Engineer: How does a small protein grip a surface that mixes an exposed strand edge, greasy patches and charged side chains? That is the problem posed by our target, a response regulatory domain-containing protein from Piscirickettsiaceae.

The target sequence is: MKDCATQENINVFAVDDSEVICSLLKITLEKSGLHLTLSRNLGDAKQIVQSTQFDLIIVDYMLSIEDNGLQLVEFLKETINAATPVLMLSAEIDEPIKQRAKQLGVKAWMKKPFSPDSITELSQRLLANQNIKRPTKPN

The starting minibinder, 64 residues long, is: DDDDDRRIRRLLRLHIRRFRLENGEEVDEDFTYATIFDDDGYDMEFYYFTINGRRRVRIRRRRR

Here is the predicted structure of the unmutated complex.
Amino acid sequence: MKDCATQENINVFAVDDSEVICSLLKITLEKSGLHLTLSRNLGDAKQIVQSTQFDLIIVDYMLSIEDNGLQLVEFLKETINAATPVLMLSAEIDEPIKQRAKQLGVKAWMKKPFSPDSITELSQRLLANQNIKRPTKPN
Amino acid sequence: DDDDDRRIRRLLRLHIRRFRLENGEEVDEDFTYATIFDDDGYDMEFYYFTINGRRRVRIRRRRR
Repeated sequence: MKDCATQENINVFAVDDSEVICSLLKITLEKSGLHLTLSRNLGDAKQIVQSTQFDLIIVDYMLSIEDNGLQLVEFLKETINAATPVLMLSAEIDEPIKQRAKQLGVKAWMKKPFSPDSITELSQRLLANQNIKRPTKPN
Repeated sequence: DDDDDRRIRRLLRLHIRRFRLENGEEVDEDFTYATIFDDDGYDMEFYYFTINGRRRVRIRRRRR
């Protein structure tokens, strides 16, 4: 029997200050086979991204009155997650903020609210675009 | 801004209406909008919607 490709978790980090959104993301994306780590604030998120490399980072723009997701995106540049694709979530379509996210290298933007199917489909697309840079062999 | 938001909603309604006319199916108003930023000078716009309980996605390239 030939070995299958090495089984590795596909690790996704999600940052949102809403417990409801964090729960939705975890339930939804883990049903599709992804492994989720969650954080509800910028400070914890910074510690996590310094110690763990992820395949995708999902971050809400509004994290608190004082903190936004672009601060995390800027911080990632100095970590082992500098090349990790970022999906930003936002309750409002704000073109200046969307353009700033693009300039900072955010890979994708999704408007809230989102359906479970839509976040799953978009996340899988972003993960598929990273297959070229991973040591895996298609079978 | 408010103009961009109205444009996106209008585009989604037009996509749903066209799909309904071409397929004769009911279309639910459960939709989401997303963008993937592309390096080739175009963005990829995604319109996620549900038709008769079935998920659909419409993808459009847009020049910046």

Analyst: The structures here are models, so every effect on binding is a prediction, not a measurement. At the start, the binder's first strand pairs with the target's edge: binder Tyr33, Thr35 and Phe37 make backbone hydrogen bonds to target Lys111, Trp109 and Lys107, respectively. This is our initial working design, and a variant takes its place only by ranking better.

Engineer: What happens with A34S in the first strand and R64P at the tail?

Analyst: The variant ranks worse. Binder Ala34 normally rests against target Met110, while binder Arg64 only grazes target Lys102. The variant has no reliable placement, so its contacts are unknown. A hydroxyl may be unwelcome beside methionine, but the two replacements cannot be separated.

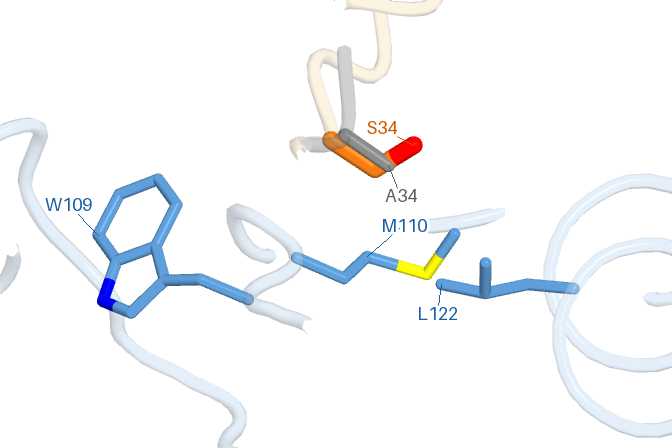
A34S with target Trp109, Met110 and Leu122, showing the old side chain in gray, the new in orange and target residues in blue. In every panel, a dashed line is a polar contact in that particular model; some don't hold up in repeat predictions, and the text doesn't count them.

Engineer: And Y48I, in the second strand?

Analyst: The predicted effect is negative. Binder Tyr48 lies against target Met110, Ser118 and Glu121, hydrogen bonding to the glutamate. With isoleucine, the binder's position is uncertain. Plausibly the site needs a broad ring and a hydrogen bond donor, and isoleucine has neither.

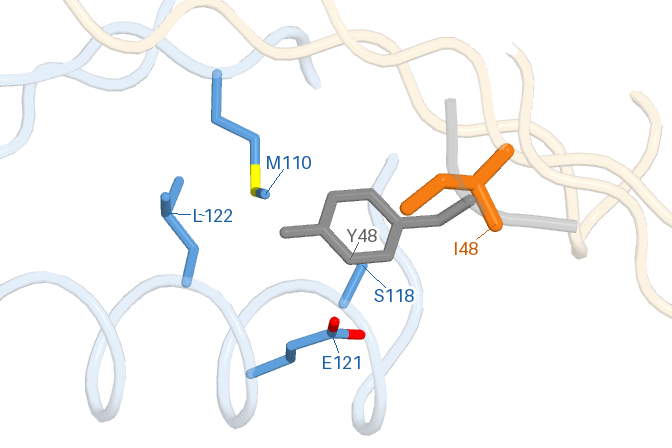
Y48I with target Met110, Ser118, Glu121 and Leu122.

Engineer: What does T35I do in the first strand?

Analyst: It is predicted to stabilize the complex and enters the working design. Binder Thr35 touches and hydrogen bonds to target Lys98. Isoleucine gives that up to lean on target Trp109, keeping the backbone pairing, and binder Ile36 gains contact with target Lys107. Nonpolar contact with the tryptophan may outweigh the lost bond.

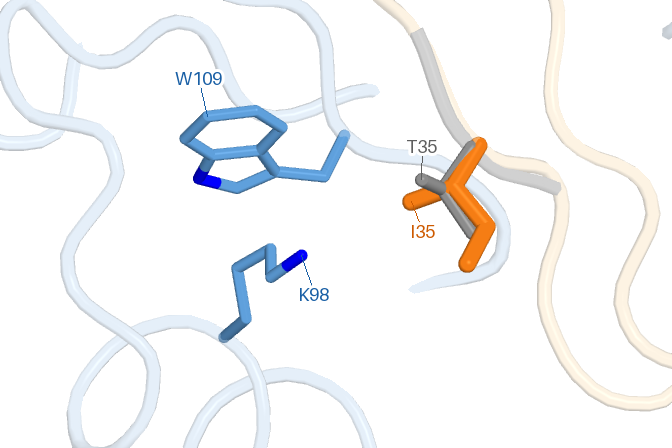
T35I with target Lys98 and Trp109.

Engineer: Suppose that position changes again, I35Q, along with Y48W.

Analyst: The pair ranks better, and both are kept. Binder Gln35 trades the packing against target Trp109 for a renewed hydrogen bond to target Lys98. Binder Trp48 preserves tyrosine's contacts, including the bond to target Glu121, consistent with a need for a ring bearing a donor. The binder's helix also gains contacts with target Ser18, Val20 and Ile27, while binder Ile36 and Arg55 lose packing against target Lys107 and Asp117. Neither replacement can take sole credit.

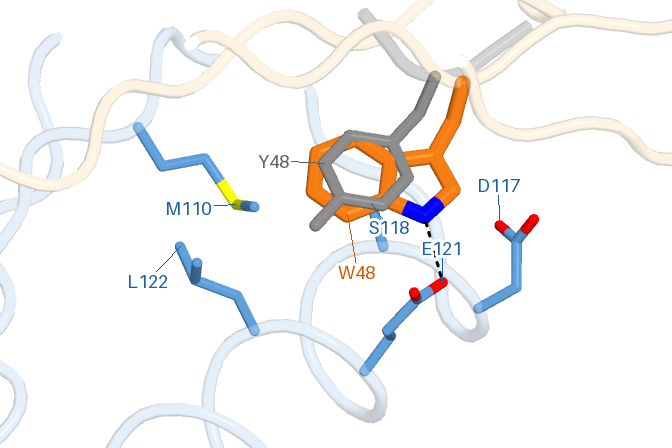
Y48W with target Met110, Ser118 and Glu121.

Engineer: How about L12I in the helix, with R64L?

Analyst: That ranks far worse. Binder Leu12 sits against target Pro116, but isoleucine finds no lasting partner. The binder shifts, and the start of its helix leaves target Ile27 and Lys31. Branching close to the backbone may suit this helical position poorly. Binder Leu64 removes a positive charge near target Lys102, but any benefit fails to rescue the pair.

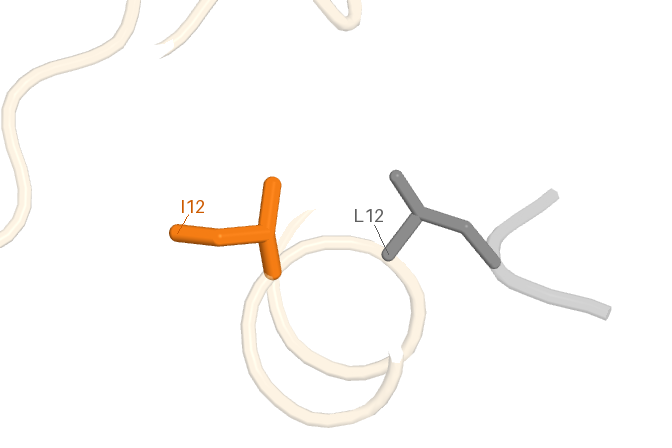
L12I, with the old binder overlaid on the new pose and no target residue near enough to draw.

Engineer: What about T32I, A34G and R55N, all in strands?

Analyst: Together they are predicted to destabilize the complex severely. In the working design, binder Thr32 hydrogen bonds to target Ser115, binder Ala34 meets target Met110, and binder Arg55 forms a salt bridge with target Asp117. No dependable arrangement emerges for the variant. It removes a hydroxyl, a methyl and a charge, and any of those losses could matter.

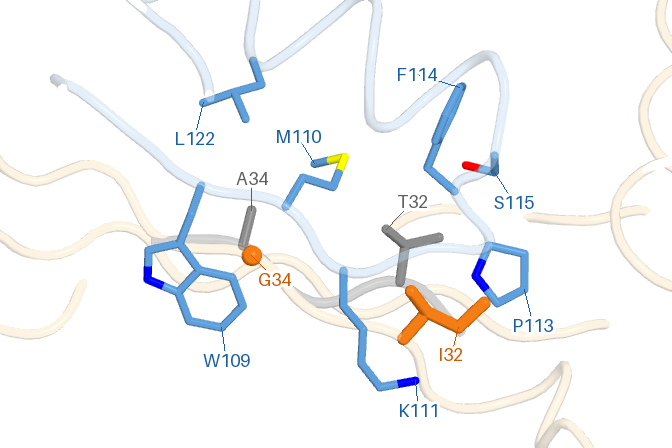
T32I and A34G with target residues including Met110, Phe114 and Ser115.

Engineer: How does I8Q fare in the helix?

Analyst: Its predicted effect is strongly negative. Binder Ile8 spans target Ile27 and Pro116, whereas glutamine holds neither. Binder Asp4 and Arg7 also lose target Ile27, and the salt bridge from binder Asp5 to target Lys31 breaks. A nonpolar side chain here probably anchors this end of the helix.

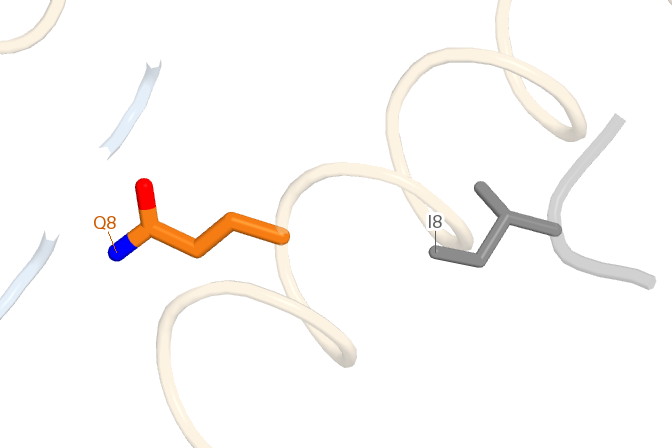
I8Q, with the old binder superimposed on the new pose.

Engineer: Take I16Q in the helix and D43K in the second strand.

Analyst: This variant ranks worse. Binder Gln16 still touches target Pro113, as isoleucine does. Binder Asp43, however, pairs with target Lys102, and lysine in its place makes no stable contact. The charge reversal is the more visible suspect, though a polar amide against proline may also cost something.

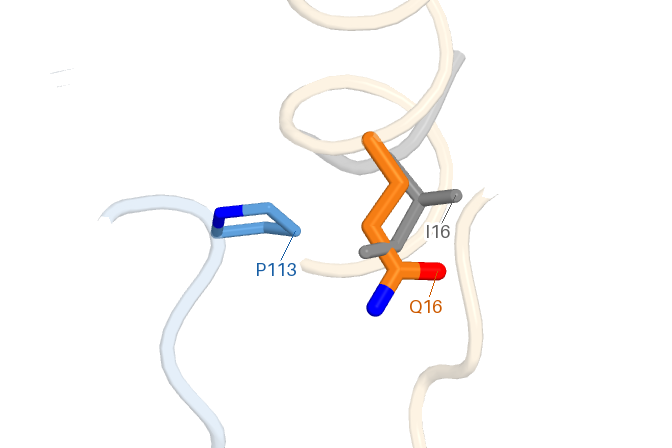
I16Q with target Pro113.

Engineer: What follows from R7M, early in the helix?

Analyst: A large predicted destabilization. Binder Arg7 lies against target Ile27, but methionine does not stay in contact. The binder moves, and its Asp4, Asp5 and Ile8 lose their hold on target Ile27 and Lys31. The contacts do not explain why a nonpolar replacement fails beside isoleucine.

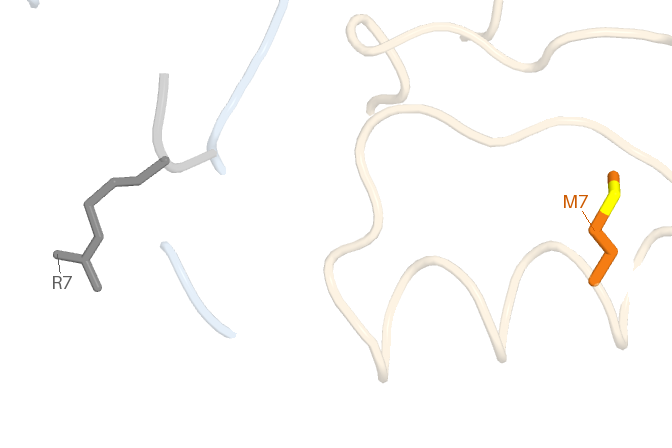
R7M, with the old binder laid over the new pose.

Engineer: And F46Y, in the second strand?

Analyst: The predicted effect is negative. Binder Phe46 reaches target Leu122 and Arg125, while tyrosine keeps only the arginine. Accommodating the added hydroxyl may draw the ring away from the leucine.

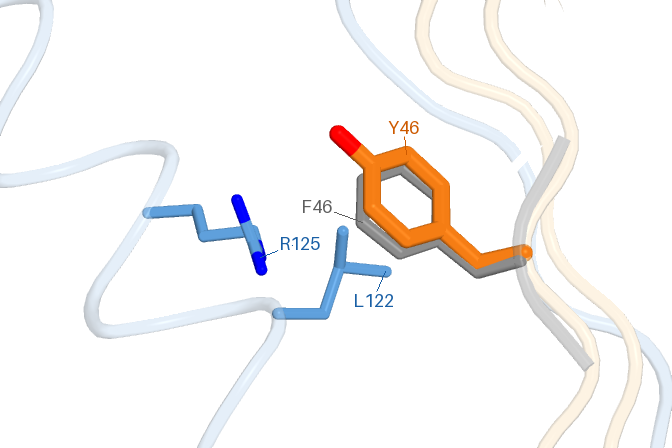
F46Y with target Leu122 and Arg125.

Engineer: Where does the helix replacement L11D rank?

Analyst: Far worse than the working design. Binder Leu11 covers target Val20, Ser23 and Leu24, and aspartate engages none of them. The binder repositions, again losing contacts with target Ile27 and Lys31. Stripping water from a carboxylate on this mostly nonpolar patch is probably too costly.

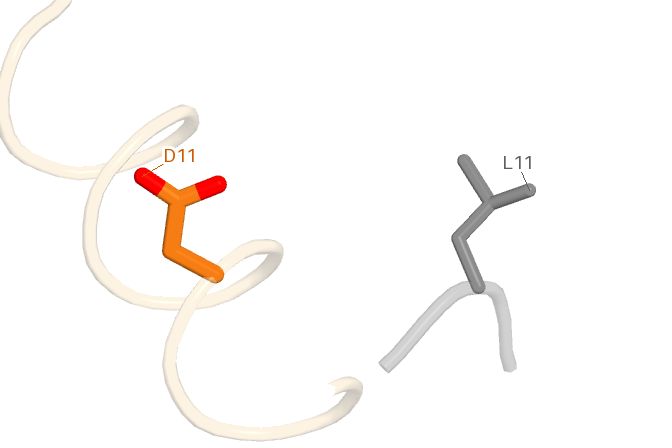
L11D, with the old binder aligned onto the new pose.

Engineer: Consider F31W in the loop before the first strand, with F37Y in that strand.

Analyst: They are predicted to destabilize the complex greatly. Either ring at binder position 31 merely brushes target Pro113. Binder Tyr37 keeps the backbone pairing and adds a hydrogen bond to target Trp109, but loses phenylalanine's contacts with target Val106 and Ala108. Binder Gln35 also gains a bond to that tryptophan, and binder Ile36 reaches the alanine. New hydrogen bonds may not repay a poorer ring fit, although F31W could share the blame.

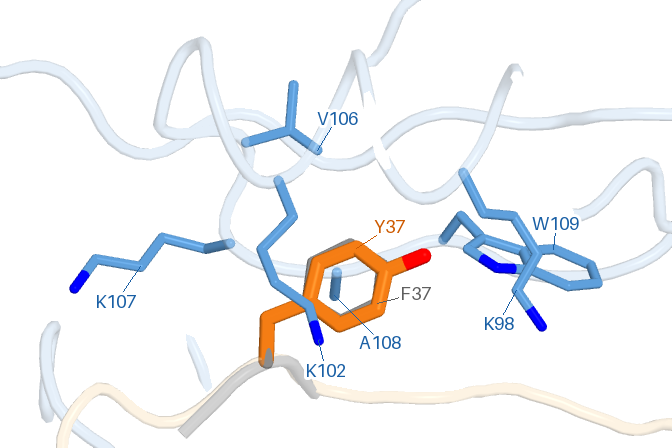
F37Y with target residues including Lys102, Val106, Ala108 and Trp109.

Engineer: What if valine goes into the helix and loop, as R7V, F19V and F31V?

Analyst: The variant ranks far worse. None of the valines keeps a steady contact. Binder Phe19's coverage of target Ala91, Lys112 and Pro113 disappears, and the early helix releases target Ile27 and Lys31. Valine is short and a poor helix former, which may contribute, but R7M shows that changing position 7 alone can bring similar losses.

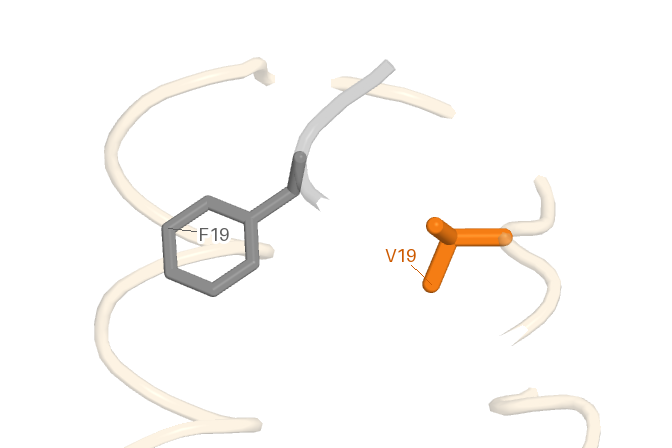
F19V, with the old binder placed over the new pose.

Engineer: How does R18E, a charge reversal in the helix, turn out?

Analyst: Its predicted effect is positive, so it joins the working design. Binder Glu18 retains arginine's hydrogen bond to target Ser18 and adds contact with target Val20. Binder Leu11 loses that valine, and binder Phe46 loses target Leu122, so contacts alone hardly explain the gain. Glutamate might ease repulsion within this arginine-rich helix.

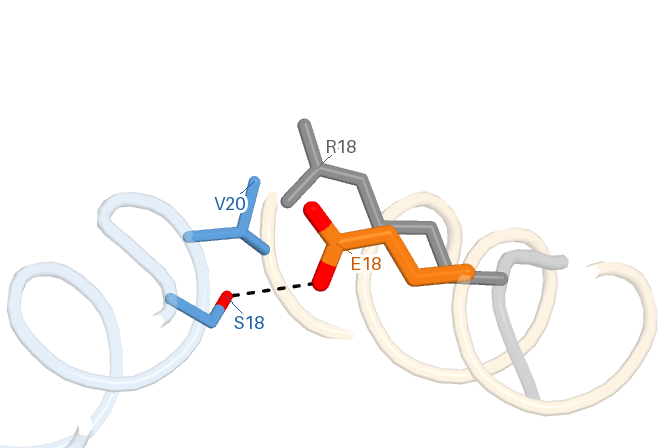
R18E with target Ser18 and Val20.

Engineer: And H15Q with F19H, a helical turn apart?

Analyst: They rank better and are carried forward. Binder Gln15 keeps histidine's hydrogen bond to the backbone of target Phe114, with its packing narrowed to target Ile21 and Pro113. Binder His19 holds target Ala91 and Pro113 but not Lys112. Elsewhere, binder Glu25 gains a salt bridge to target Lys111, and binder Leu11 and Leu12 reach target Val20 and Leu24, while binder Asp4 and Ile8 lose target Ile27 and Pro116. The pair may let the helix settle more favorably.

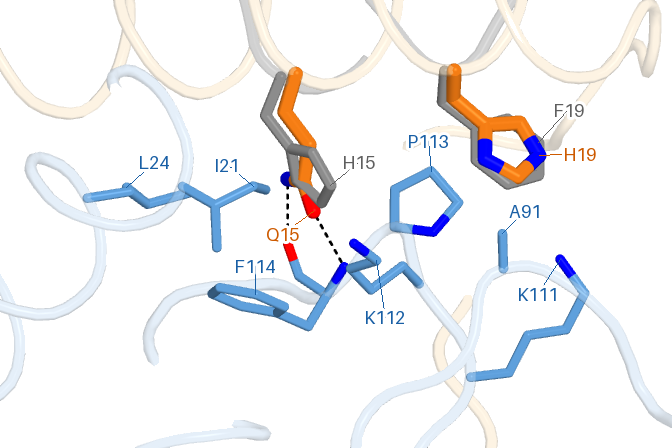
H15Q and F19H with target residues including Ile21, Ala91, Pro113 and Phe114.

Engineer: What about D4L, L12H and E22R, spread along the helix?

Analyst: The combination is predicted to stabilize the complex, and all three stay. Where binder Asp4 only skims target Lys31, leucine rests on both Lys31 and Ile27. Binder His12 gives up target Leu24, keeps Pro116, adds Ser115 and hydrogen bonds to the backbone of Phe114. Binder Arg22 forms a salt bridge with target Asp17, where glutamate has no steady partner. Each looks chemically suitable, but their separate contributions are unknown.

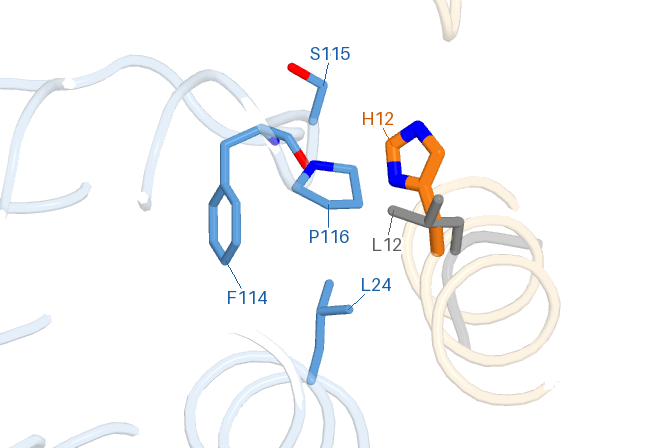
L12H with target Leu24, Phe114, Ser115 and Pro116.

Engineer: How do V27W in the loop and A34F in the first strand compare?

Analyst: They rank worse than the working design. Binder Trp27 extends valine's contact with target Pro113, bonding to its backbone and reaching target Lys111. Binder Phe34 touches target Leu122 as well as Met110. Yet binder Trp48 loses that methionine, and binder Ile36 loses target Arg125 and Leu126. The larger ring at position 34 may crowd its neighbors, though it is not tested alone.

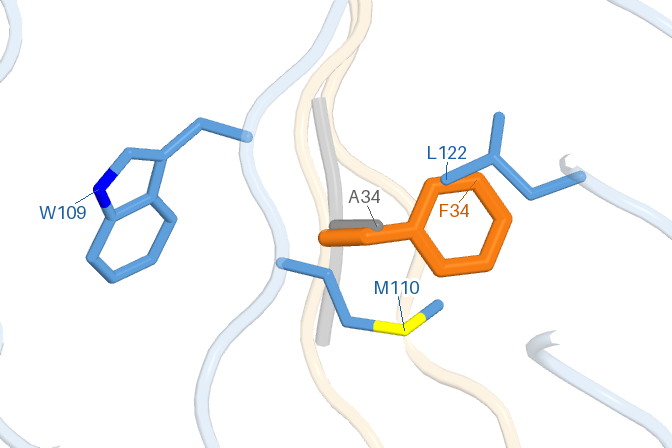
A34F with target Trp109, Met110 and Leu122.

Engineer: Which design comes out best overall?

Analyst: The one carrying D4L, L12H, H15Q, R18E, F19H, E22R, T35Q and Y48W. It ranks far better than the start, and its interface is predicted with confidence.

Its sequence is: DDDLDRRIRRLHRLQIREHRLRNGEEVDEDFTYAQIFDDDGYDMEFYWFTINGRRRVRIRRRRR

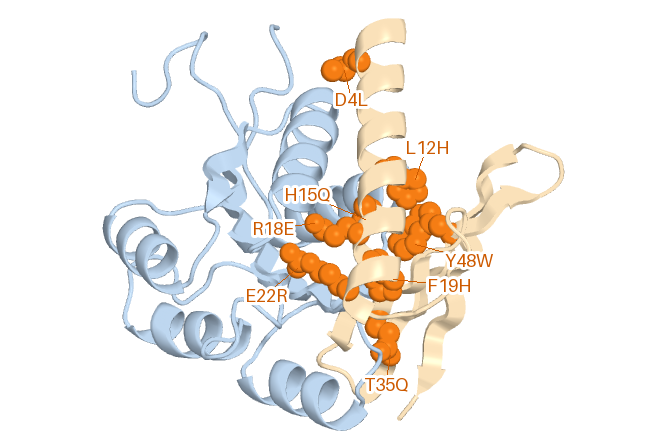
The whole final complex, with the target in pale blue, the binder in pale orange and side chains that differ from the start as orange spheres.

Engineer: So what does this target want from a binder?

Analyst: The predictions favor a paired strand supported by a helix. Binder Tyr33, Gln35 and Phe37 supply the backbone pairing, with a hydroxyl at Thr32, a small Ala34 and a nonpolar Ile36 alongside. Binder position 48 suits an aromatic donor for target Glu121, while positions 37 and 46 fare best as phenylalanine.

On the helix, they favor nonpolar binder Leu4, Ile8 and Leu11, plus Arg7, against the target patch around Leu24 and Ile27. Binder His12 and Gln15 hydrogen bond to the backbone of target Phe114, binder Glu18 bonds to target Ser18, and a ring at binder position 19 covers target Pro113. Binder Asp5, Arg22, Glu25, Asp43 and Arg55 complement the charges of target Lys31, Asp17, Lys111, Lys102 and Asp117, respectively.

The clearest things to avoid in the binder are polar side chains at 8 and 11, methionine at 7, tyrosine at 46 and isoleucine at 48. Changing Ala34, adding a hydroxyl to Phe37 or reversing Asp43's charge also looks unfavorable, though those predictions come only from combined replacements.